The target was an AraC family transcriptional regulator from Tateyamaria, possibly a single domain of that protein.

Target sequence: MADLFTLPAETLGGVIDTVPFAKRFQLIPDVFGRMDSAMAQAGIFFAGPQTALYRVTGEDMDIRIGVALRKPMPGFEMFDVAETRALHMRHHGAFDTLPQVYQALTAEVEARGLTRTGWAREVYRFMASESSLNICDVYMDVATA

Its site ran along the helix bearing P99, Q100, Y102, Q103 and T106, with D96 and T97 in the preceding loop. Nearby lay F21 and F25 from another helix, Y54 and V56 from a strand, and G58 and R116 from loops. The starting design, a 63-residue minibinder, met this surface with its first and third helices.

Starting sequence: GEEIIRMAMELMKKDPKVAKSVKKAVAEVREKSKKMGMGGRIDMKLLTLALSPIIIYYYLQKS

All structures and outcomes here were computed, and none was checked by experiment. Swaps always refer to the binder, and each mutant was made from the best design so far, called the parent sequence.

## Mutant 1: I54->L + Y59->H

In the third helix, I54 had no consistent contact, while Y59 lay against target Y102, Q103 and T106 and hydrogen-bonded to Q103. With these swaps, predicted binding suffered. The mutant could not be placed reliably. Histidine may have covered too little of the target helix, though I54->L could also have contributed.

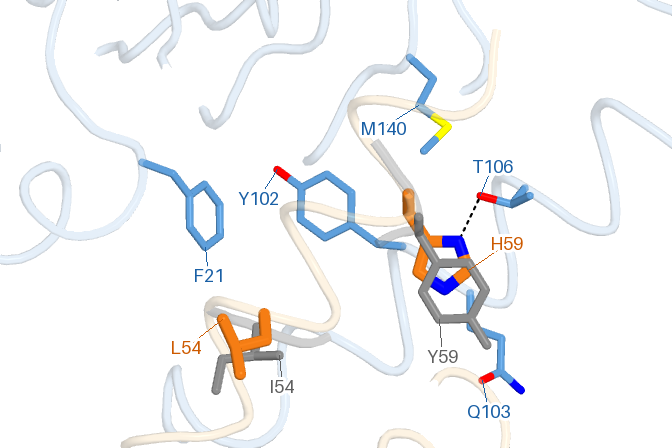
Y59->H and I54->L near target Y102, Q103 and T106, with old side chains gray, new ones orange and target residues blue. Dashes in these pictures mark polar contacts in a single prediction; the discussion ignores those that don't recur across predictions.

## Mutant 2: I4->R + Y59->Q

I4, in the first helix, rested on target T97, P99 and Q100, and Y59 on target Y102, Q103 and T106. What this pair did to predicted binding was weaken it greatly. No dependable pose emerged. Both swaps replaced largely nonpolar surface with flexible polar chains, probably a poor match here.

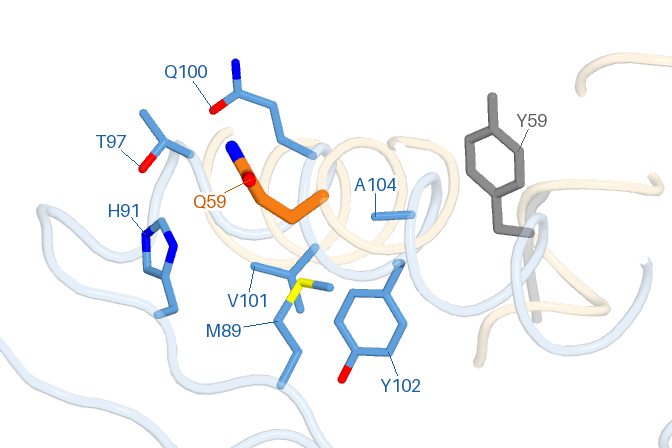
Y59->Q, laid onto the parent's pose, near target Q100, Y102 and A104.

## Mutant 3: I55->V + L60->I

I55 touched target P99. L60 sat among target Y54, V56 and Y102, its backbone hydrogen-bonded to target R116. Versus the parent sequence, this mutant was predicted to be the weaker binder. Its placement was uncertain, so contacts offered no explanation. Both swaps kept hydrophobic character, suggesting that length or branching mattered.

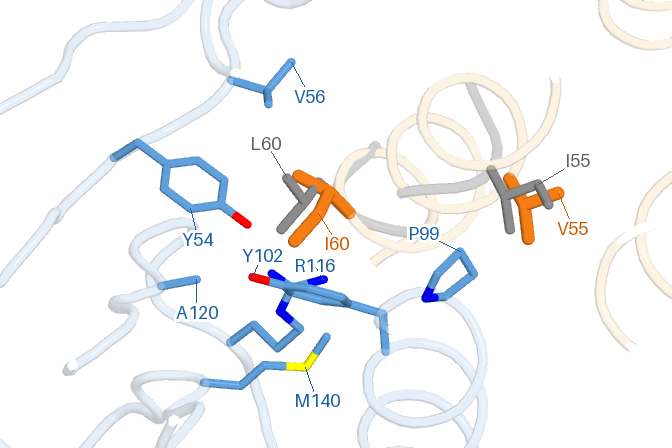
L60->I and I55->V near target Y54, V56, P99 and Y102.

## Mutant 4: E3->N + Y57->E

E3 leaned on target Q100. Y57 lay against target F21 and V56 and hydrogen-bonded to the backbone of target G58. The computed outcome for engagement of the target was a loss. N3 only grazed Q100, and E57 kept the nonpolar neighbors without the hydrogen bond. A carboxylate probably suited that patch poorly, though neither swap was tested alone.

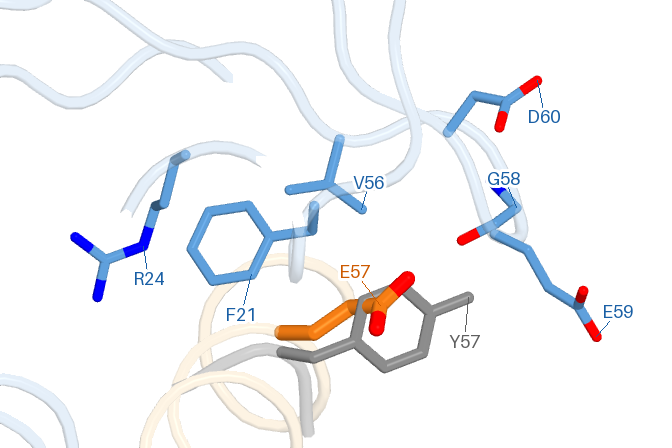
Y57->E beside target F21, V56, G58 and E59.

## Mutant 5: T48->S

T48, in the third helix, rested against target D96. On the matter of this swap, predicted binding improved. S48 formed a hydrogen bond to D96, although binder Q61 drifted from target V56. Shedding the methyl group plausibly let the hydroxyl turn toward the carboxylate. This mutant became the parent sequence.

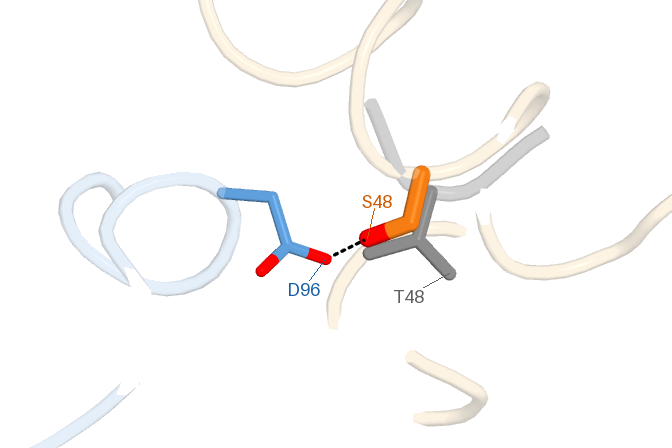
T48->S beside target D96.

## Mutant 6: Q61->F

Q61, at the end of the third helix, only brushed target V56. The swap was predicted to weaken binding. F61 reached target V56 and G58, and other contacts appeared, but binder K62 lost its backbone hydrogen bond to target R116. The bulky ring may have shifted the end of the helix, at a cost the added packing did not repay.

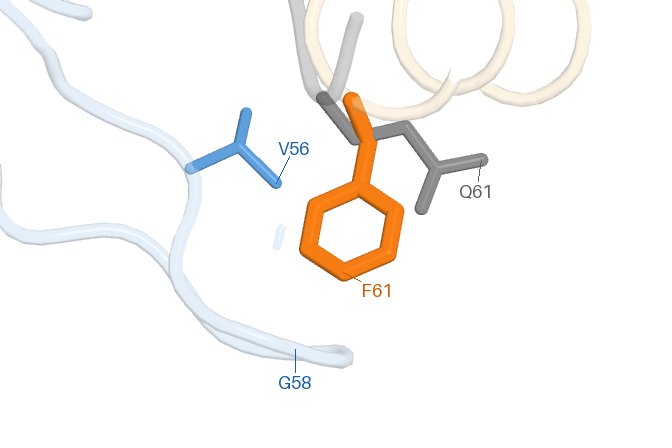
Q61->F beside target V56 and G58.

## Mutant 7: M7->T + K62->D

M7, in the first helix, spanned target P99, Q100 and Q103. K62, in the binder's tail, made a salt bridge with target E110 and a backbone hydrogen bond to target R116. Against the parent sequence, this mutant was expected to bind far more weakly. Its pose was unresolved. Threonine lacks methionine's reach and aspartate could repel E110, so either might have been responsible.

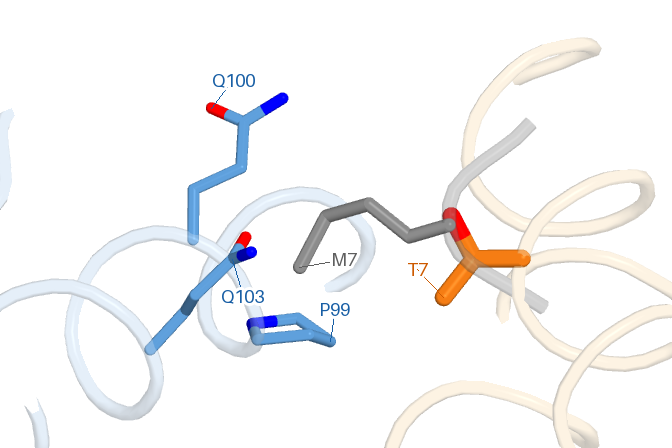
M7->T near target P99, Q100 and Q103.

## Mutant 8: E3->S + I4->L

E3 now barely reached target Q100, while I4 contacted target T97 and P99. The modelled outcome was a large loss of engagement. S3 hydrogen-bonded to Q100, and L4 touched target D96 and P99. Binder S48 and S52 both lost their hydrogen bonds to D96, with S52 turning to the backbone of target F95. Disturbing the hold on this loop probably outweighed the gains.

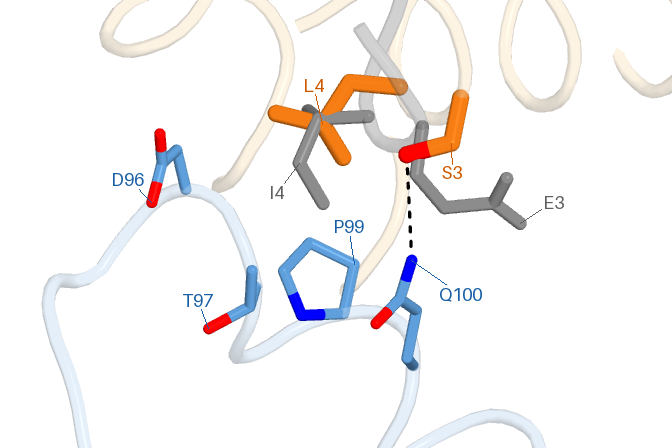
I4->L and E3->S near target D96, T97, P99 and Q100.

## Mutant 9: S48->D

S48 was hydrogen-bonded to target D96. With aspartate there, predicted binding suffered badly. D48 brought its negative charge close to D96, and binder L49 and S52 lost their packing against that residue. Trading a hydrogen bond for repulsion was the likely cause.

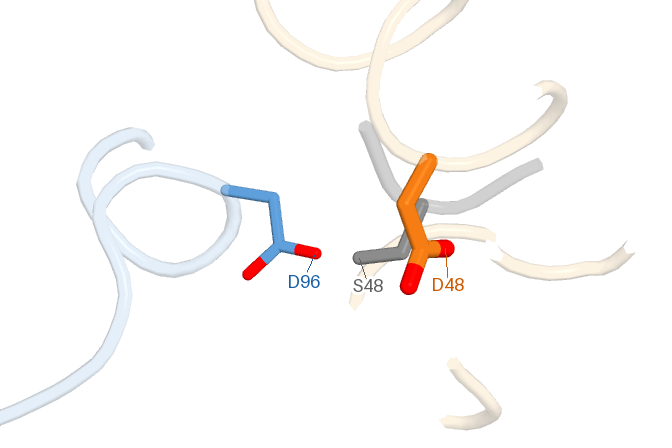
S48->D beside target D96.

## Mutant 10: P53->S + Q61->T

P53, within the third helix, rested on target F25, and Q61 skimmed target V56. What these swaps did to computed binding was strengthen it. S53 lightly touched target F21, R24 and F25, while T61 settled against V56. Binder I56 gained target F21 and binder I4 gained target D96, although binder L60 lost its backbone bond to target R116. Removing proline may have relaxed the helix, and threonine may have fitted V56 better, but their shares could not be separated. Both swaps entered the parent sequence.

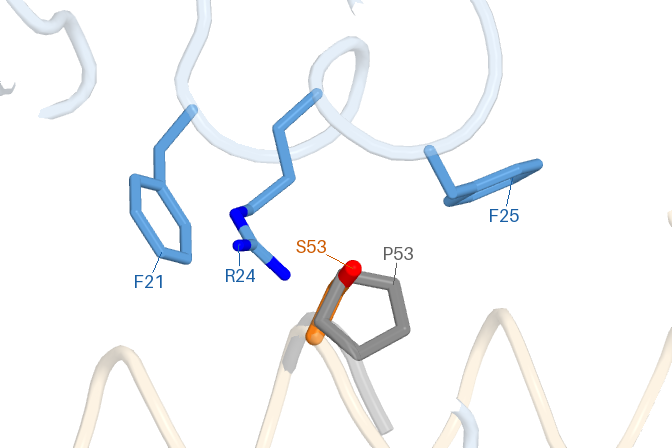
P53->S beside target F21, R24 and F25.

## Mutant 11: S48->E

S48 both touched and hydrogen-bonded to target D96. Versus the parent sequence, the glutamate mutant was predicted to be the weaker binder. E48 found no lasting partner, and binder S52 lost its bond to the D96 backbone. The longer chain could presumably swing its charge away, which may explain a milder penalty than aspartate's.

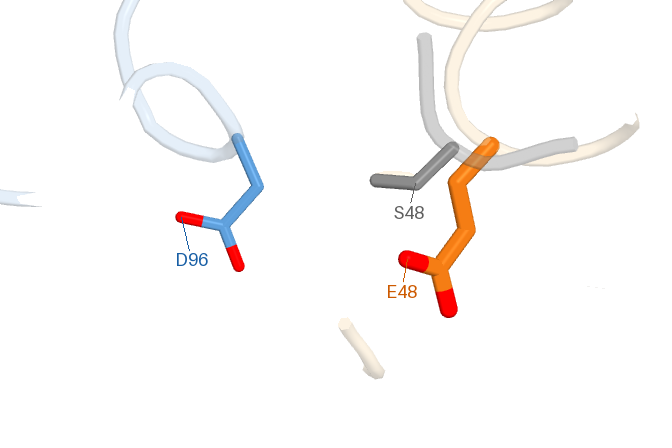
S48->E near target D96.

## Mutant 12: G1->S + L60->Q

G1, at the binder's N-terminus, grazed target D96. L60 nestled among target F21, Y54, V56 and Y102. The predicted outcome for engagement of the target was an improvement. S1 made only faint contact with target D96 and T97. Q60 gave up F21 and V56, kept both tyrosines and hydrogen-bonded to target R116. A neutral amide plausibly suited this boundary between aromatic rings and a charged residue, though G1->S may have helped too. The pair was carried forward.

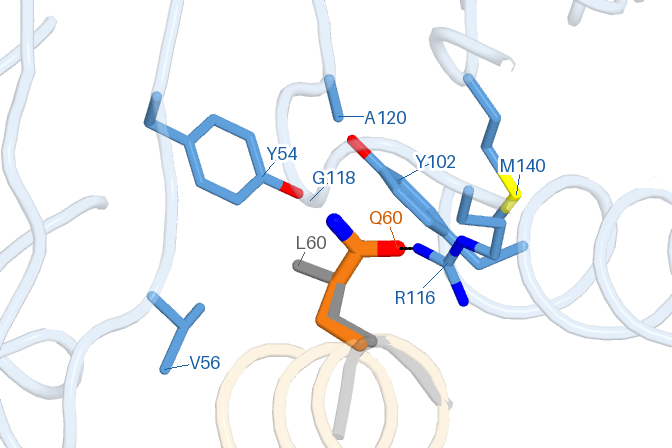
L60->Q among target Y54, V56, Y102 and R116.

## Mutant 13: S48->V + Q60->L

S48 hydrogen-bonded to target D96, and Q60 to target R116 while touching target Y54 and Y102. On the matter of this pair, modelled binding suffered. V48 still touched D96 and L60 regained target F21 and V56, but both hydrogen bonds were gone. Nonpolar contact apparently could not make up for their combined loss.

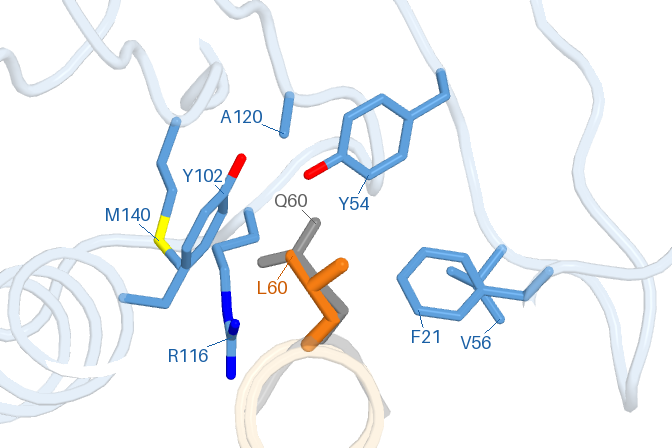
Q60->L among target F21, Y54, V56, Y102 and R116.

## Mutant 14: M7->Q + Y59->Q

M7 covered target P99, Q100 and Q103. Y59 lay along target Y102, Q103 and T106, with hydrogen bonds to Q103 and, through its backbone, to target R116. The swaps were predicted to weaken binding sharply. Q7 had no persistent contact. Q59 shifted toward P99, bonding to its backbone and still touching Q103, but left Y102, T106 and R116. This face of the target helix seemed to need broader, less polar side chains.

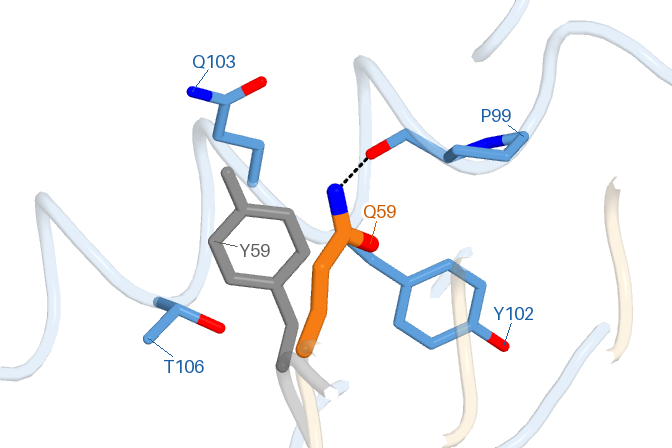
Y59->Q near target P99, Y102, Q103 and T106.

## Mutant 15: Y57->W + Q60->R

Y57 contacted target F21, V56 and the G58 backbone, while Q60 lay by target Y54 and Y102 and bonded to target R116. Compared with the parent sequence, this mutant was expected to be a much weaker binder. W57 kept F21 and the G58 hydrogen bond but lost V56. R60 reached target V56 and A120 and bonded to the backbone of target G118, yet put its positive charge near R116. Repulsion was a plausible cause, though tryptophan's bulk could have added to it.

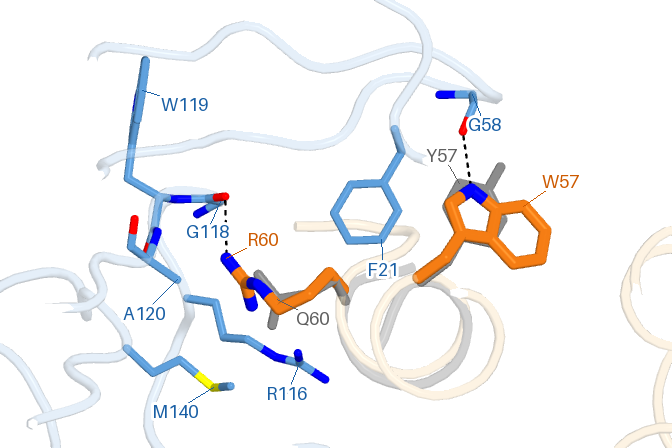
Q60->R and Y57->W near target F21, G58, R116, G118 and A120.

## Mutant 16: S53->P + T61->K

S53 sat against target F25, and T61 against target V56. The computed result for engagement was a large loss. P53 still touched F25, but K61 hardly reached V56 and binder L49 came off F25, while binder K45 gained a salt bridge to target D96. Proline's strain on the helix, the looser contact with V56, or both may have been to blame.

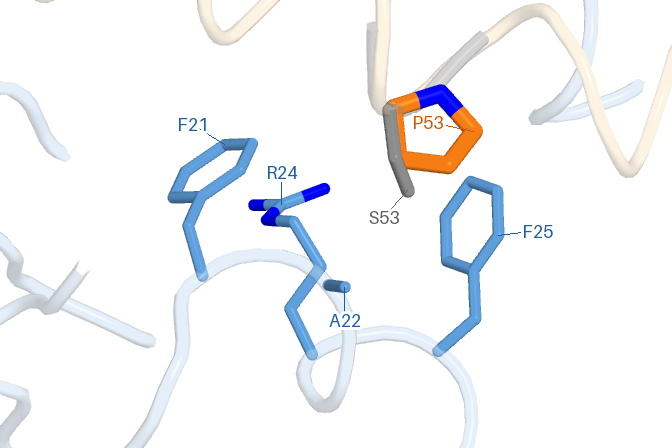
S53->P beside target F21, A22, R24 and F25.

## Mutant 17: S53->T + Y57->H

S53 touched target F25, and Y57 met target F21, V56 and the G58 backbone. With these swaps, predicted binding was essentially unaffected. T53 moved to target F21 and A22. H57 kept F21 and the G58 hydrogen bond, and binder Q60 picked up the V56 contact that H57 dropped. A small hydroxyl residue and a ring able to donate a hydrogen bond apparently sufficed together. The parent sequence stayed as it was.

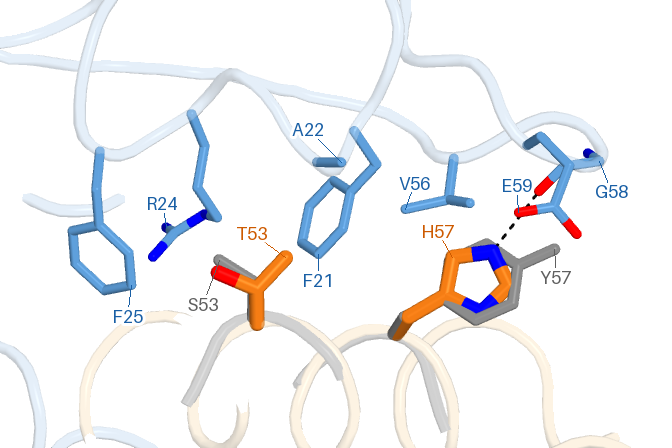
Y57->H and S53->T near target F21, A22, F25, V56 and G58.

## Mutant 18: S53->M

S53 lay against the ring of target F25. What methionine did to predicted binding was weaken it. M53 spread over target F21, A22 and F25, but binder S52 lost its contact with F25. The larger side chain may have crowded the neighboring packing.

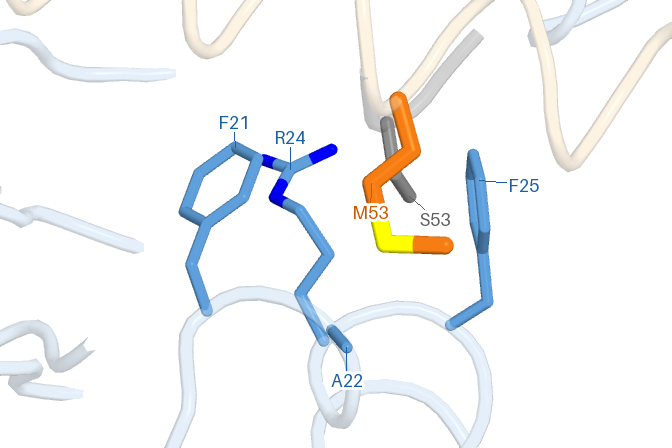
S53->M beside target F21, A22 and F25.

## Mutant 19: I56->N

I56, in the third helix, sat among target F21, P99 and Y102. Versus the parent sequence, this mutant was predicted to be a far weaker binder. N56 kept both aromatic neighbors but lost P99. New hydrogen bonds from binder S53 to target R24 and binder Q60 to target Y54 did not compensate. Placing an amide in this hydrophobic cluster probably cost both packing and desolvation energy.

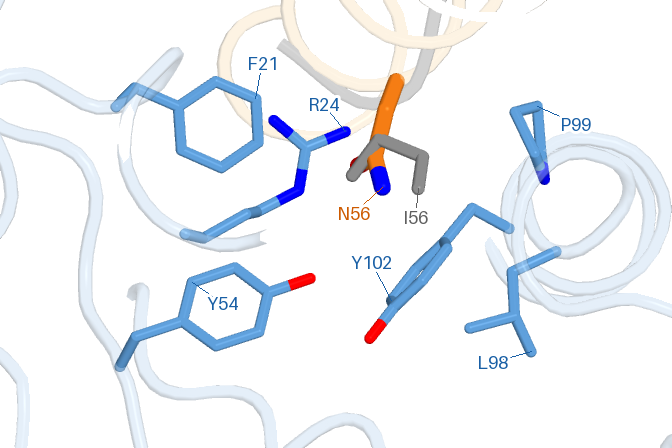
I56->N among target F21, L98, P99 and Y102.

## What the target wants

The best design was mutant 12, carrying G1->S + T48->S + P53->S + L60->Q + Q61->T. It was predicted to bind far better than the start, with a confidently modelled interface.

Final sequence: SEEIIRMAMELMKKDPKVAKSVKKAVAEVREKSKKMGMGGRIDMKLLSLALSSIIIYYYQTKS

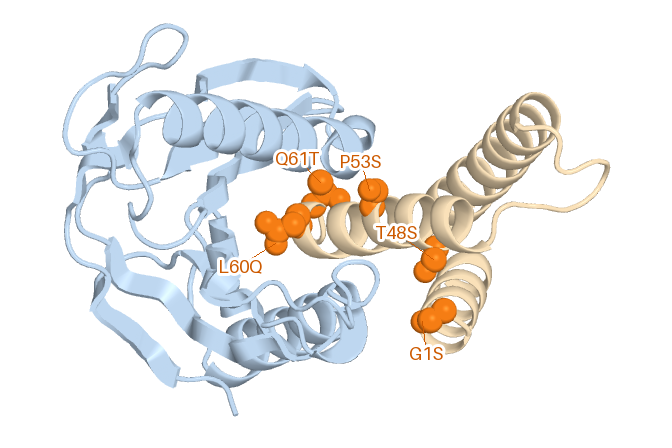
The whole final complex, with the target pale blue, the binder pale orange and side chains that differ from the start as orange spheres.

The predictions favored a hydrophobic center, with binder I56 among target F21, P99 and Y102. Binder I4, M7, I55 and Y59 extended that cover along the target helix and seemed worth keeping, although they were only swapped in pairs.

Around that center, the predictions favored neutral hydrogen-bonding groups. Serine at binder position 48 engaged target D96, with binder S52 holding the backbone of the same residue. At position 57, tyrosine, or histidine alongside T53, linked target F21 and G58. Designs with glutamine at 60 facing target R116, a small hydroxyl residue at 53 and threonine at 61 against target V56 also fared well, though these gains came from paired swaps.

The clearest things to avoid, by prediction, were an acid at binder position 48, a polar residue such as asparagine at 56, and bulk at 53 or 61. Proline at 53 and a positive charge at 60 were also suspect. Added contacts often failed to help when they came with a like charge or a lost hydrogen bond.